Biochemist: What is the target, and where does the binder sit on it?

Structural biologist: It is an OsmC family peroxiredoxin from Actinomycetota, possibly just one domain of it. The site lies mostly on beta strands, with some adjoining loop. Every structure and outcome here comes from a computer prediction and has not been measured.

Biochemist: The target sequence is: MSSVSAPRAKVFEYEVEIDRHGTAAIPGGSSVSVPADWTPDHLLLAALVRCSIASLAYHAKRAGHEVRAIGAARGTITRRASDGRYAFTGIGLRIEAVLTPPATDDLSQLLEKAERDCFVGASLAIAPRYDWDVS

The starting minibinder is: DPNRESYRKVVEKAIDSLRNARTEEEESRQAFRLASWLEDLLEDDPAFAKEFIGRVREVLGEAKDPKAKSYLEKILAALEQ

How do they meet?

Structural biologist: The binder's first helix lies against target V98, T100, P102, D133 and S135. Its second meets target R68, I70 and the stretch from E96 to V98, near R94. Each round is compared with the baseline, the best design so far.

Biochemist: Imagine the binder with V to W at position 10 and K to R at position 13. How would its affinity compare?

Structural biologist: It is predicted to be comparable, so the baseline stays. In the first helix, V10 packs against target V98 and K13 forms a salt bridge with target D133. The variant cannot be placed reliably, so I can't say whether the bulkier side chains keep those roles.

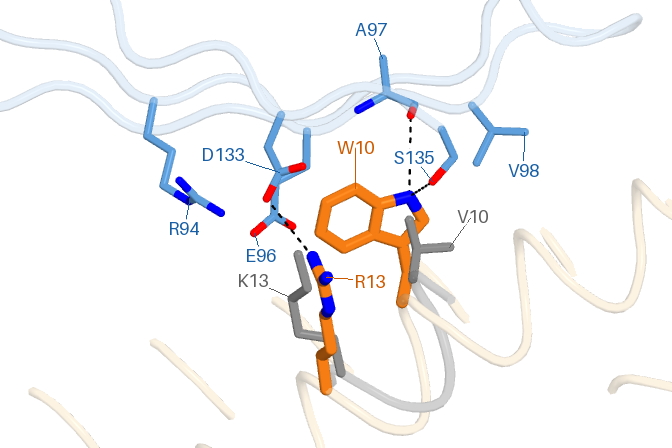
V10W and K13R near target V98 and D133, with old side chains gray, new ones orange and target residues blue. In every panel, a dashed line is a polar contact in that particular model; the description keeps to bonds found in a majority of the models.

Biochemist: What change is expected from N to Y at position 3 with E to D at position 43?

Structural biologist: A decrease in predicted affinity. Binder N3 rests on target T100, and E43, in the second helix, pairs with target R68. Tyrosine might crowd its spot, or the shorter aspartate might fall short, but the variant's placement is too uncertain to tell.

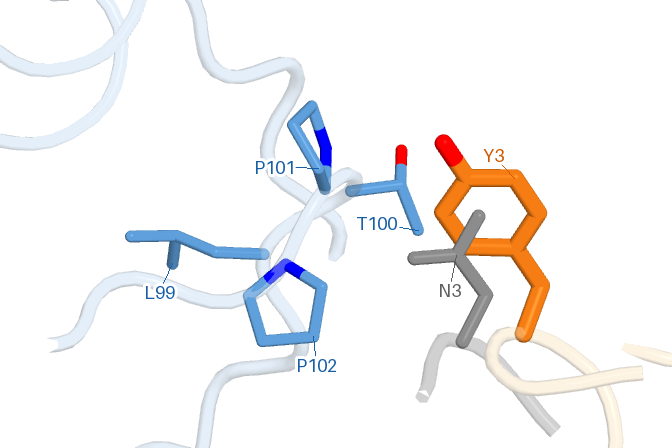
N3Y beside target T100 and P102.

Biochemist: Should I expect R to K at position 33 to leave binding intact, or change it?

Structural biologist: Change it, much for the better in the prediction, and this becomes the baseline. Like the arginine, this second-helix lysine packs on target I70 and pairs with E96, close to the positive R94. Binder D40 gains a salt bridge to target R68, while binder W37 loses its hydrogen bond to E96. The slimmer lysine may fit more easily, but such similar contacts hardly explain so large a gain.

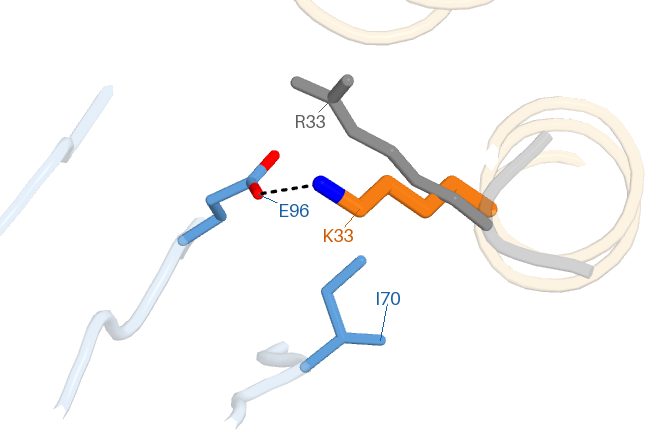
R33K with target I70 and E96.

Biochemist: Does D to S at position 44 enhance affinity over that baseline?

Structural biologist: No, predicted affinity is diminished. Binder D44, in the second helix, forms a salt bridge with target R68, whereas serine holds no lasting contact. Losing the negative charge is the likely cost.

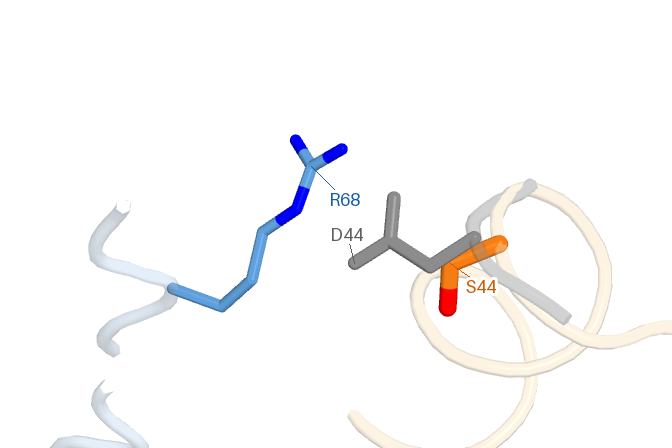
D44S beside target R68.

Biochemist: Suppose we have P to R at position 2 and D to F at position 40. How does that compare?

Structural biologist: Predicted affinity is much higher, and both mutations join the baseline. Binder P2 lay against target P102, but arginine finds no regular partner. At position 40, in the second helix, phenylalanine gives up the salt bridge to target R68, still packs against it and also reaches A69. Binder N3 gains a hydrogen bond to target T100. A ring lying along the arginine is a plausible benefit, though this round cannot divide the credit.

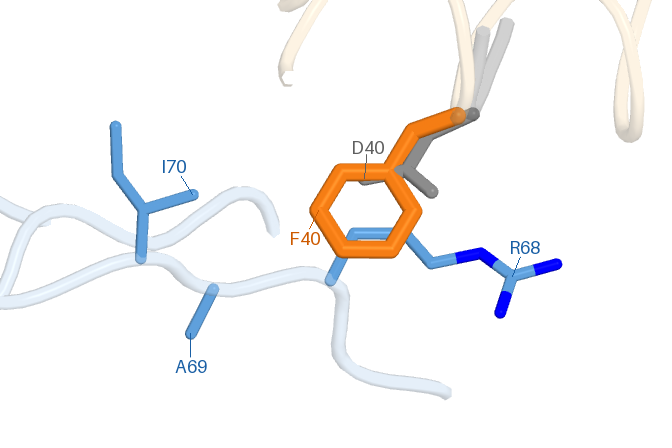
D40F with target R68, A69 and I70.

Biochemist: What is the expected change for D to N at position 1 with K to R at position 33?

Structural biologist: None to speak of in the prediction, so neither is kept. Binder position 1, at the chain's tip, stays free of the target. R33 makes the same contacts as lysine, and binder W37 regains its hydrogen bond to target E96. Lysine's earlier advantage may depend on the surrounding sequence, or be masked by the other mutation.

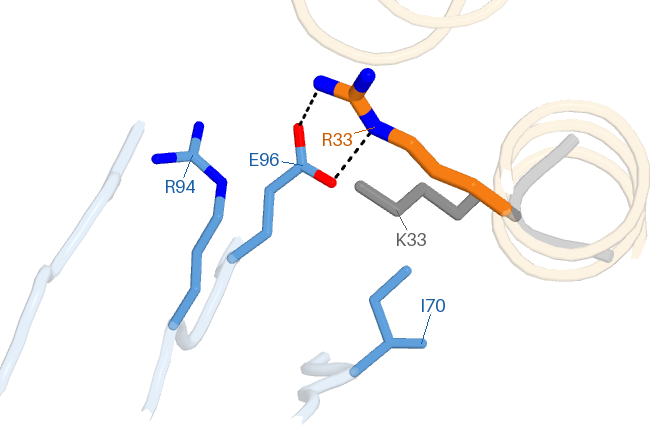
K33R among target I70, R94 and E96.

Biochemist: Would R to E at position 2 and K to E at position 33 leave binding intact?

Structural biologist: They are predicted to change it for the worse. Binder E2 now touches target P102. E33 still packs on target I70 and gains a salt bridge to R94, but puts a negative charge beside E96. Binder N3 loses its hydrogen bond to T100, while W37 gains one to E96. Pairing with E96 may matter more than pairing with R94, although either mutation could be responsible.

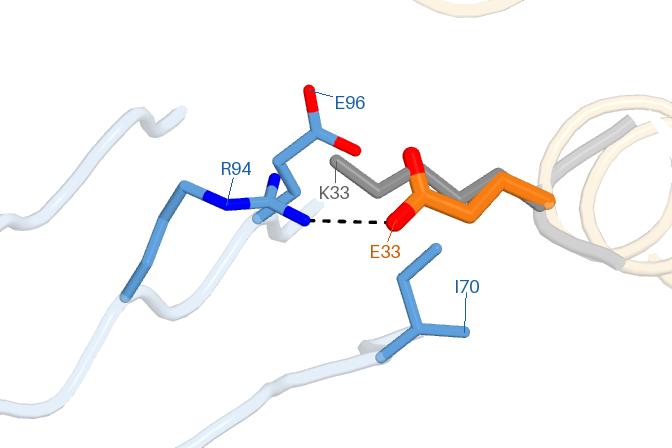
K33E with target I70, R94 and E96.

Biochemist: Is affinity enhanced by Y to F at position 7 with K to M at position 33?

Structural biologist: No, it is computed to fall. In the first helix, F7 keeps the tyrosine's contact with target V98 and adds R68. M33 packs on target I70 and E96, but cannot form the salt bridge. Binder S36 and F40 also reach I70, and W37 hydrogen-bonds to E96. The extra contacts apparently don't make up for losing the charge, the tyrosine hydroxyl, or both.

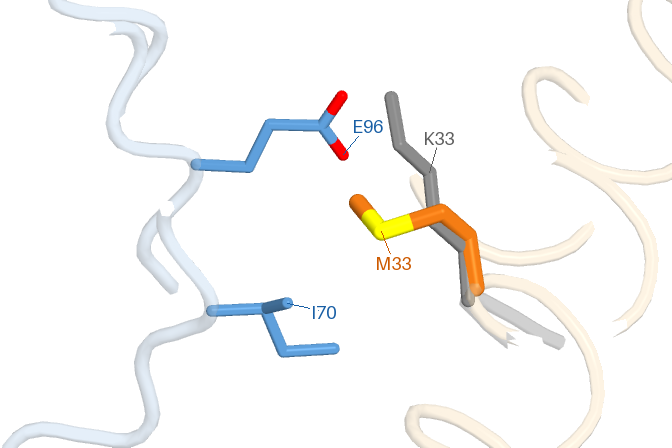
K33M against target I70 and E96.

Biochemist: Picture the baseline with only D to N at position 65. How would it compare?

Structural biologist: Predicted affinity is roughly unchanged, and the mutation isn't kept. This binder loop position is away from the target with either residue, so its charge probably matters little.

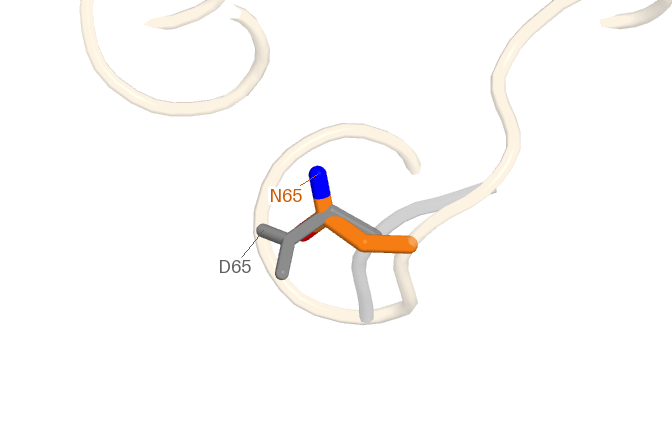
D65N, with no target residue close enough to draw.

Biochemist: What change should I expect from R to E at position 55?

Structural biologist: No appreciable one is predicted, and the baseline stands. Neither side chain engages the target from here, in the binder's third helix. Binder K33 adds packing against target E96, to no evident benefit.

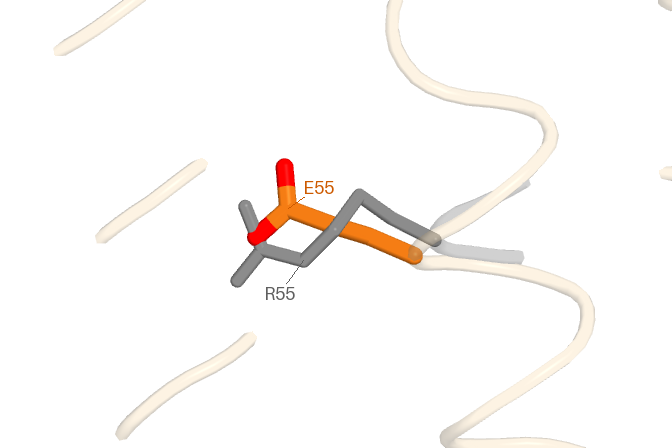
R55E, with no target residue near enough to show.

Biochemist: Do K to Y at position 9 and D to E at position 44 preserve binding or alter it?

Structural biologist: They make predicted binding much worse. In the first helix, K9 only grazes target S135, and tyrosine brushes D133 and S135. E44 keeps the salt bridge to target R68 and adds packing there, while binder K33 packs on E96. These contacts don't account for the drop, and I can't assign it to either mutation.

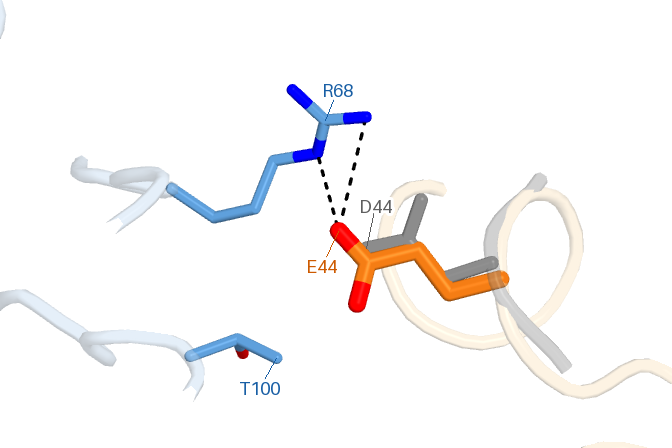
D44E near target R68 and T100.

Biochemist: Does F to N at position 40 improve affinity?

Structural biologist: No, predicted affinity is greatly diminished. Asparagine still touches target R68 but loses A69. Binder D44 now packs on R68 and W37 hydrogen-bonds to E96, without rescuing it. This mutation stands alone, so it supports the idea that phenylalanine's broad nonpolar face matters here.

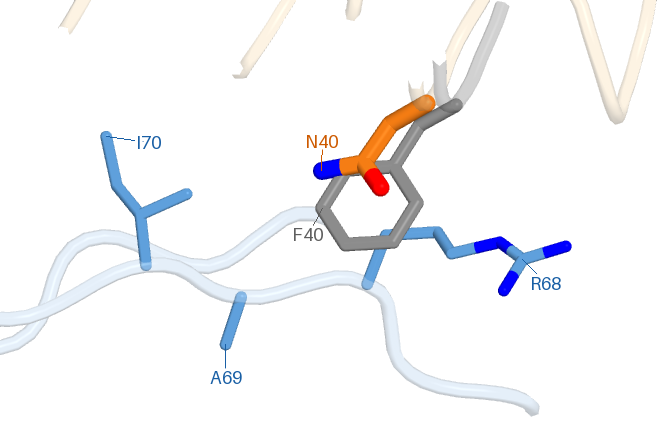
F40N beside target R68, A69 and I70.

Biochemist: Imagine F to Y at position 40 together with D to S at position 44. Where does affinity land?

Structural biologist: Far lower, by prediction. The binder sits differently, with Y40 on target T100 instead of R68 and A69, and S44 without the salt bridge to R68. That serine was already unfavorable on an earlier baseline, so I can't blame the tyrosine's hydroxyl alone.

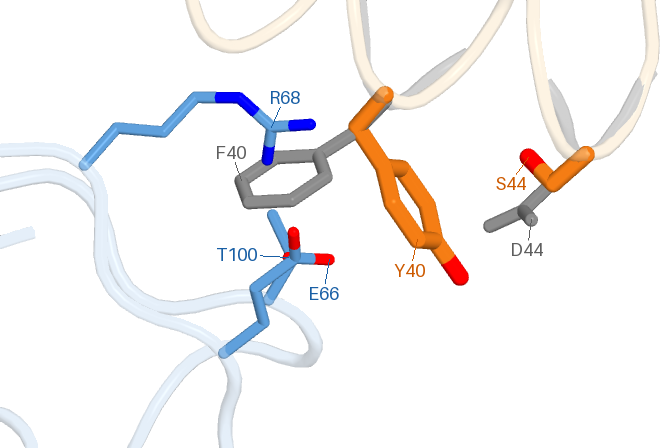
F40Y and D44S near target E66, R68 and T100, with the old binder laid onto the new pose.

Biochemist: What is the expected effect of W to Y at position 37 with E to D at position 43?

Structural biologist: A large decrease in predicted affinity. Binder W37, in the second helix, spans target R68, I70, E96, A97 and V98, while E43 pairs with R68. No dependable arrangement emerges for the variant. A smaller ring may cover that patch poorly, but the shortened acid could contribute too.

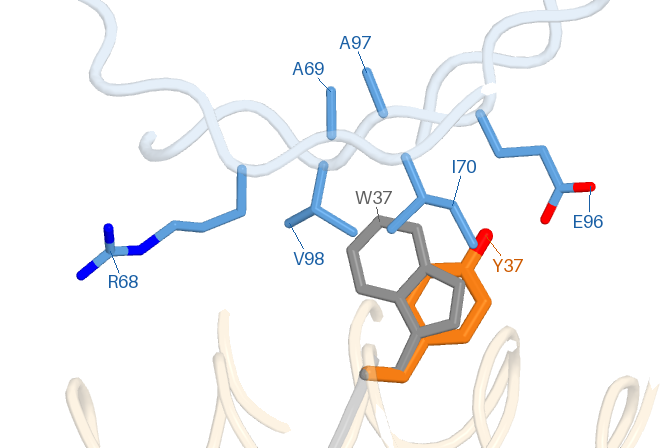
W37Y laid onto the earlier pose, with target R68 to I70 and E96 to V98.

Biochemist: Should I expect binding to stay intact with Y to A at position 7?

Structural biologist: It is modelled as much weaker. Binder Y7 packs on target V98, whereas alanine makes no steady contact and the binder shifts to another orientation. The ring probably helps seat the first helix.

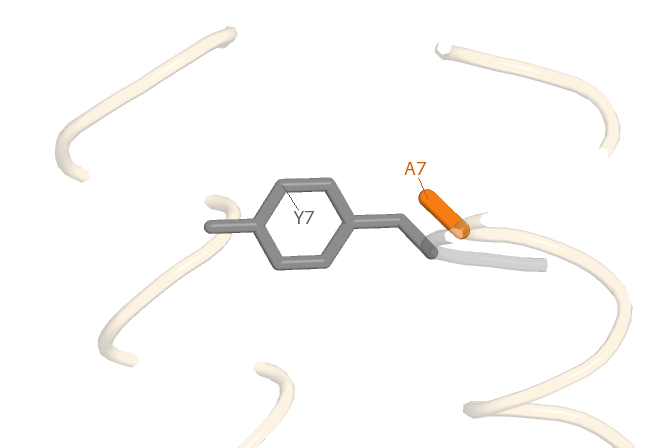
Y7A with the old binder laid onto the new pose and no target residue close enough to draw.

Biochemist: Do W to F at position 37 and E to L at position 43 enhance affinity?

Structural biologist: No, the prediction is sharply lower. Phenylalanine offers less surface to the tryptophan's patch, and leucine cannot form a salt bridge with target R68. Either could hurt, and the variant's position is too uncertain to read new contacts.

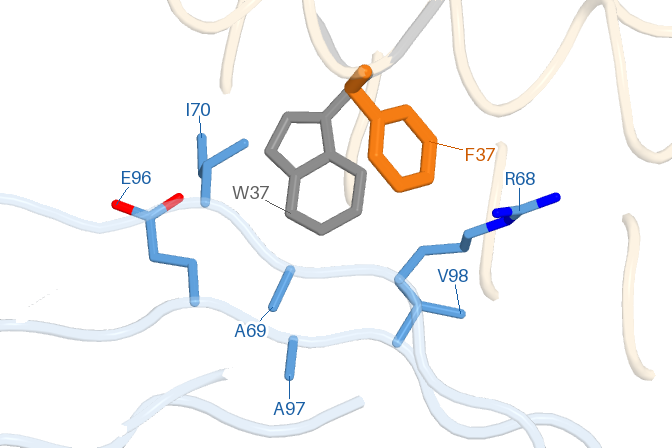
W37F laid onto the earlier pose, beside target R68, I70, E96 and V98.

Biochemist: And if it differs from the baseline only by W to F at position 37?

Structural biologist: Predicted affinity is far lower, again with no trustworthy placement. So replacing the tryptophan is enough by itself. Its larger ring system probably bridges the target's strands from I70 to V98 in a way phenylalanine cannot.

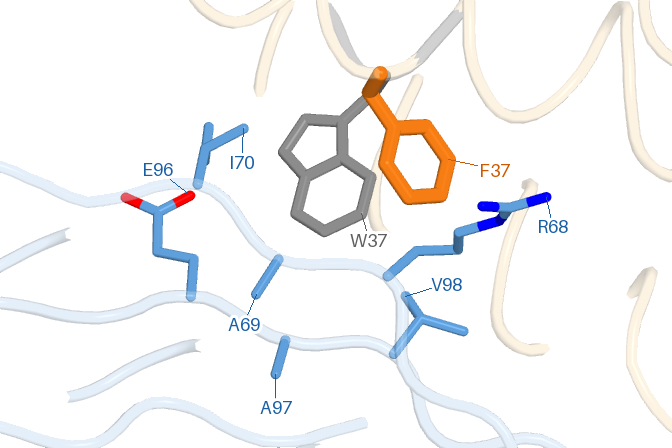
W37F on the earlier pose, with target R68 to I70 and E96 to V98.

Biochemist: Which design comes out best overall?

Structural biologist: The one with P to R at position 2, R to K at position 33 and D to F at position 40. It is predicted to bind far better than the start, with a confidently modelled interface.

Its sequence is: DRNRESYRKVVEKAIDSLRNARTEEEESRQAFKLASWLEFLLEDDPAFAKEFIGRVREVLGEAKDPKAKSYLEKILAALEQ

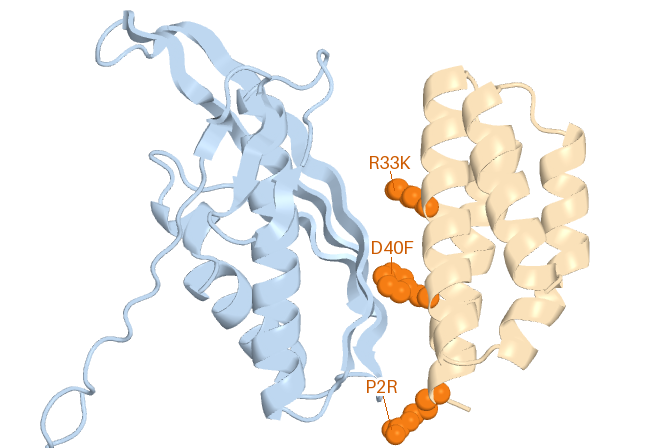
The final complex, with the target pale blue, the binder pale orange and side chains that differ from the start as orange spheres.

Biochemist: So what does this target want from a binder?

Structural biologist: The predictions favor aromatic side chains on its strands: tryptophan at binder position 37 across target I70 and V98, phenylalanine at 40 against R68 and A69, and tyrosine at 7 on V98. Around these, they favor aspartate at 44 for target R68 and a positive residue at 33 for E96, with lysine the best supported. Binder N3, V10, K13 and E43 also contact the target, but were never changed singly, so their needs are less certain.

They argue against shrinking the rings at 7, 37 or 40 and removing the charge at 44, and more tentatively against a neutral or acidic residue at 33. Charge changes at the distant positions 55 and 65 offer little, and extra contacts, including the hydrogen bond from binder W37 to target E96, do not by themselves signal better predicted binding.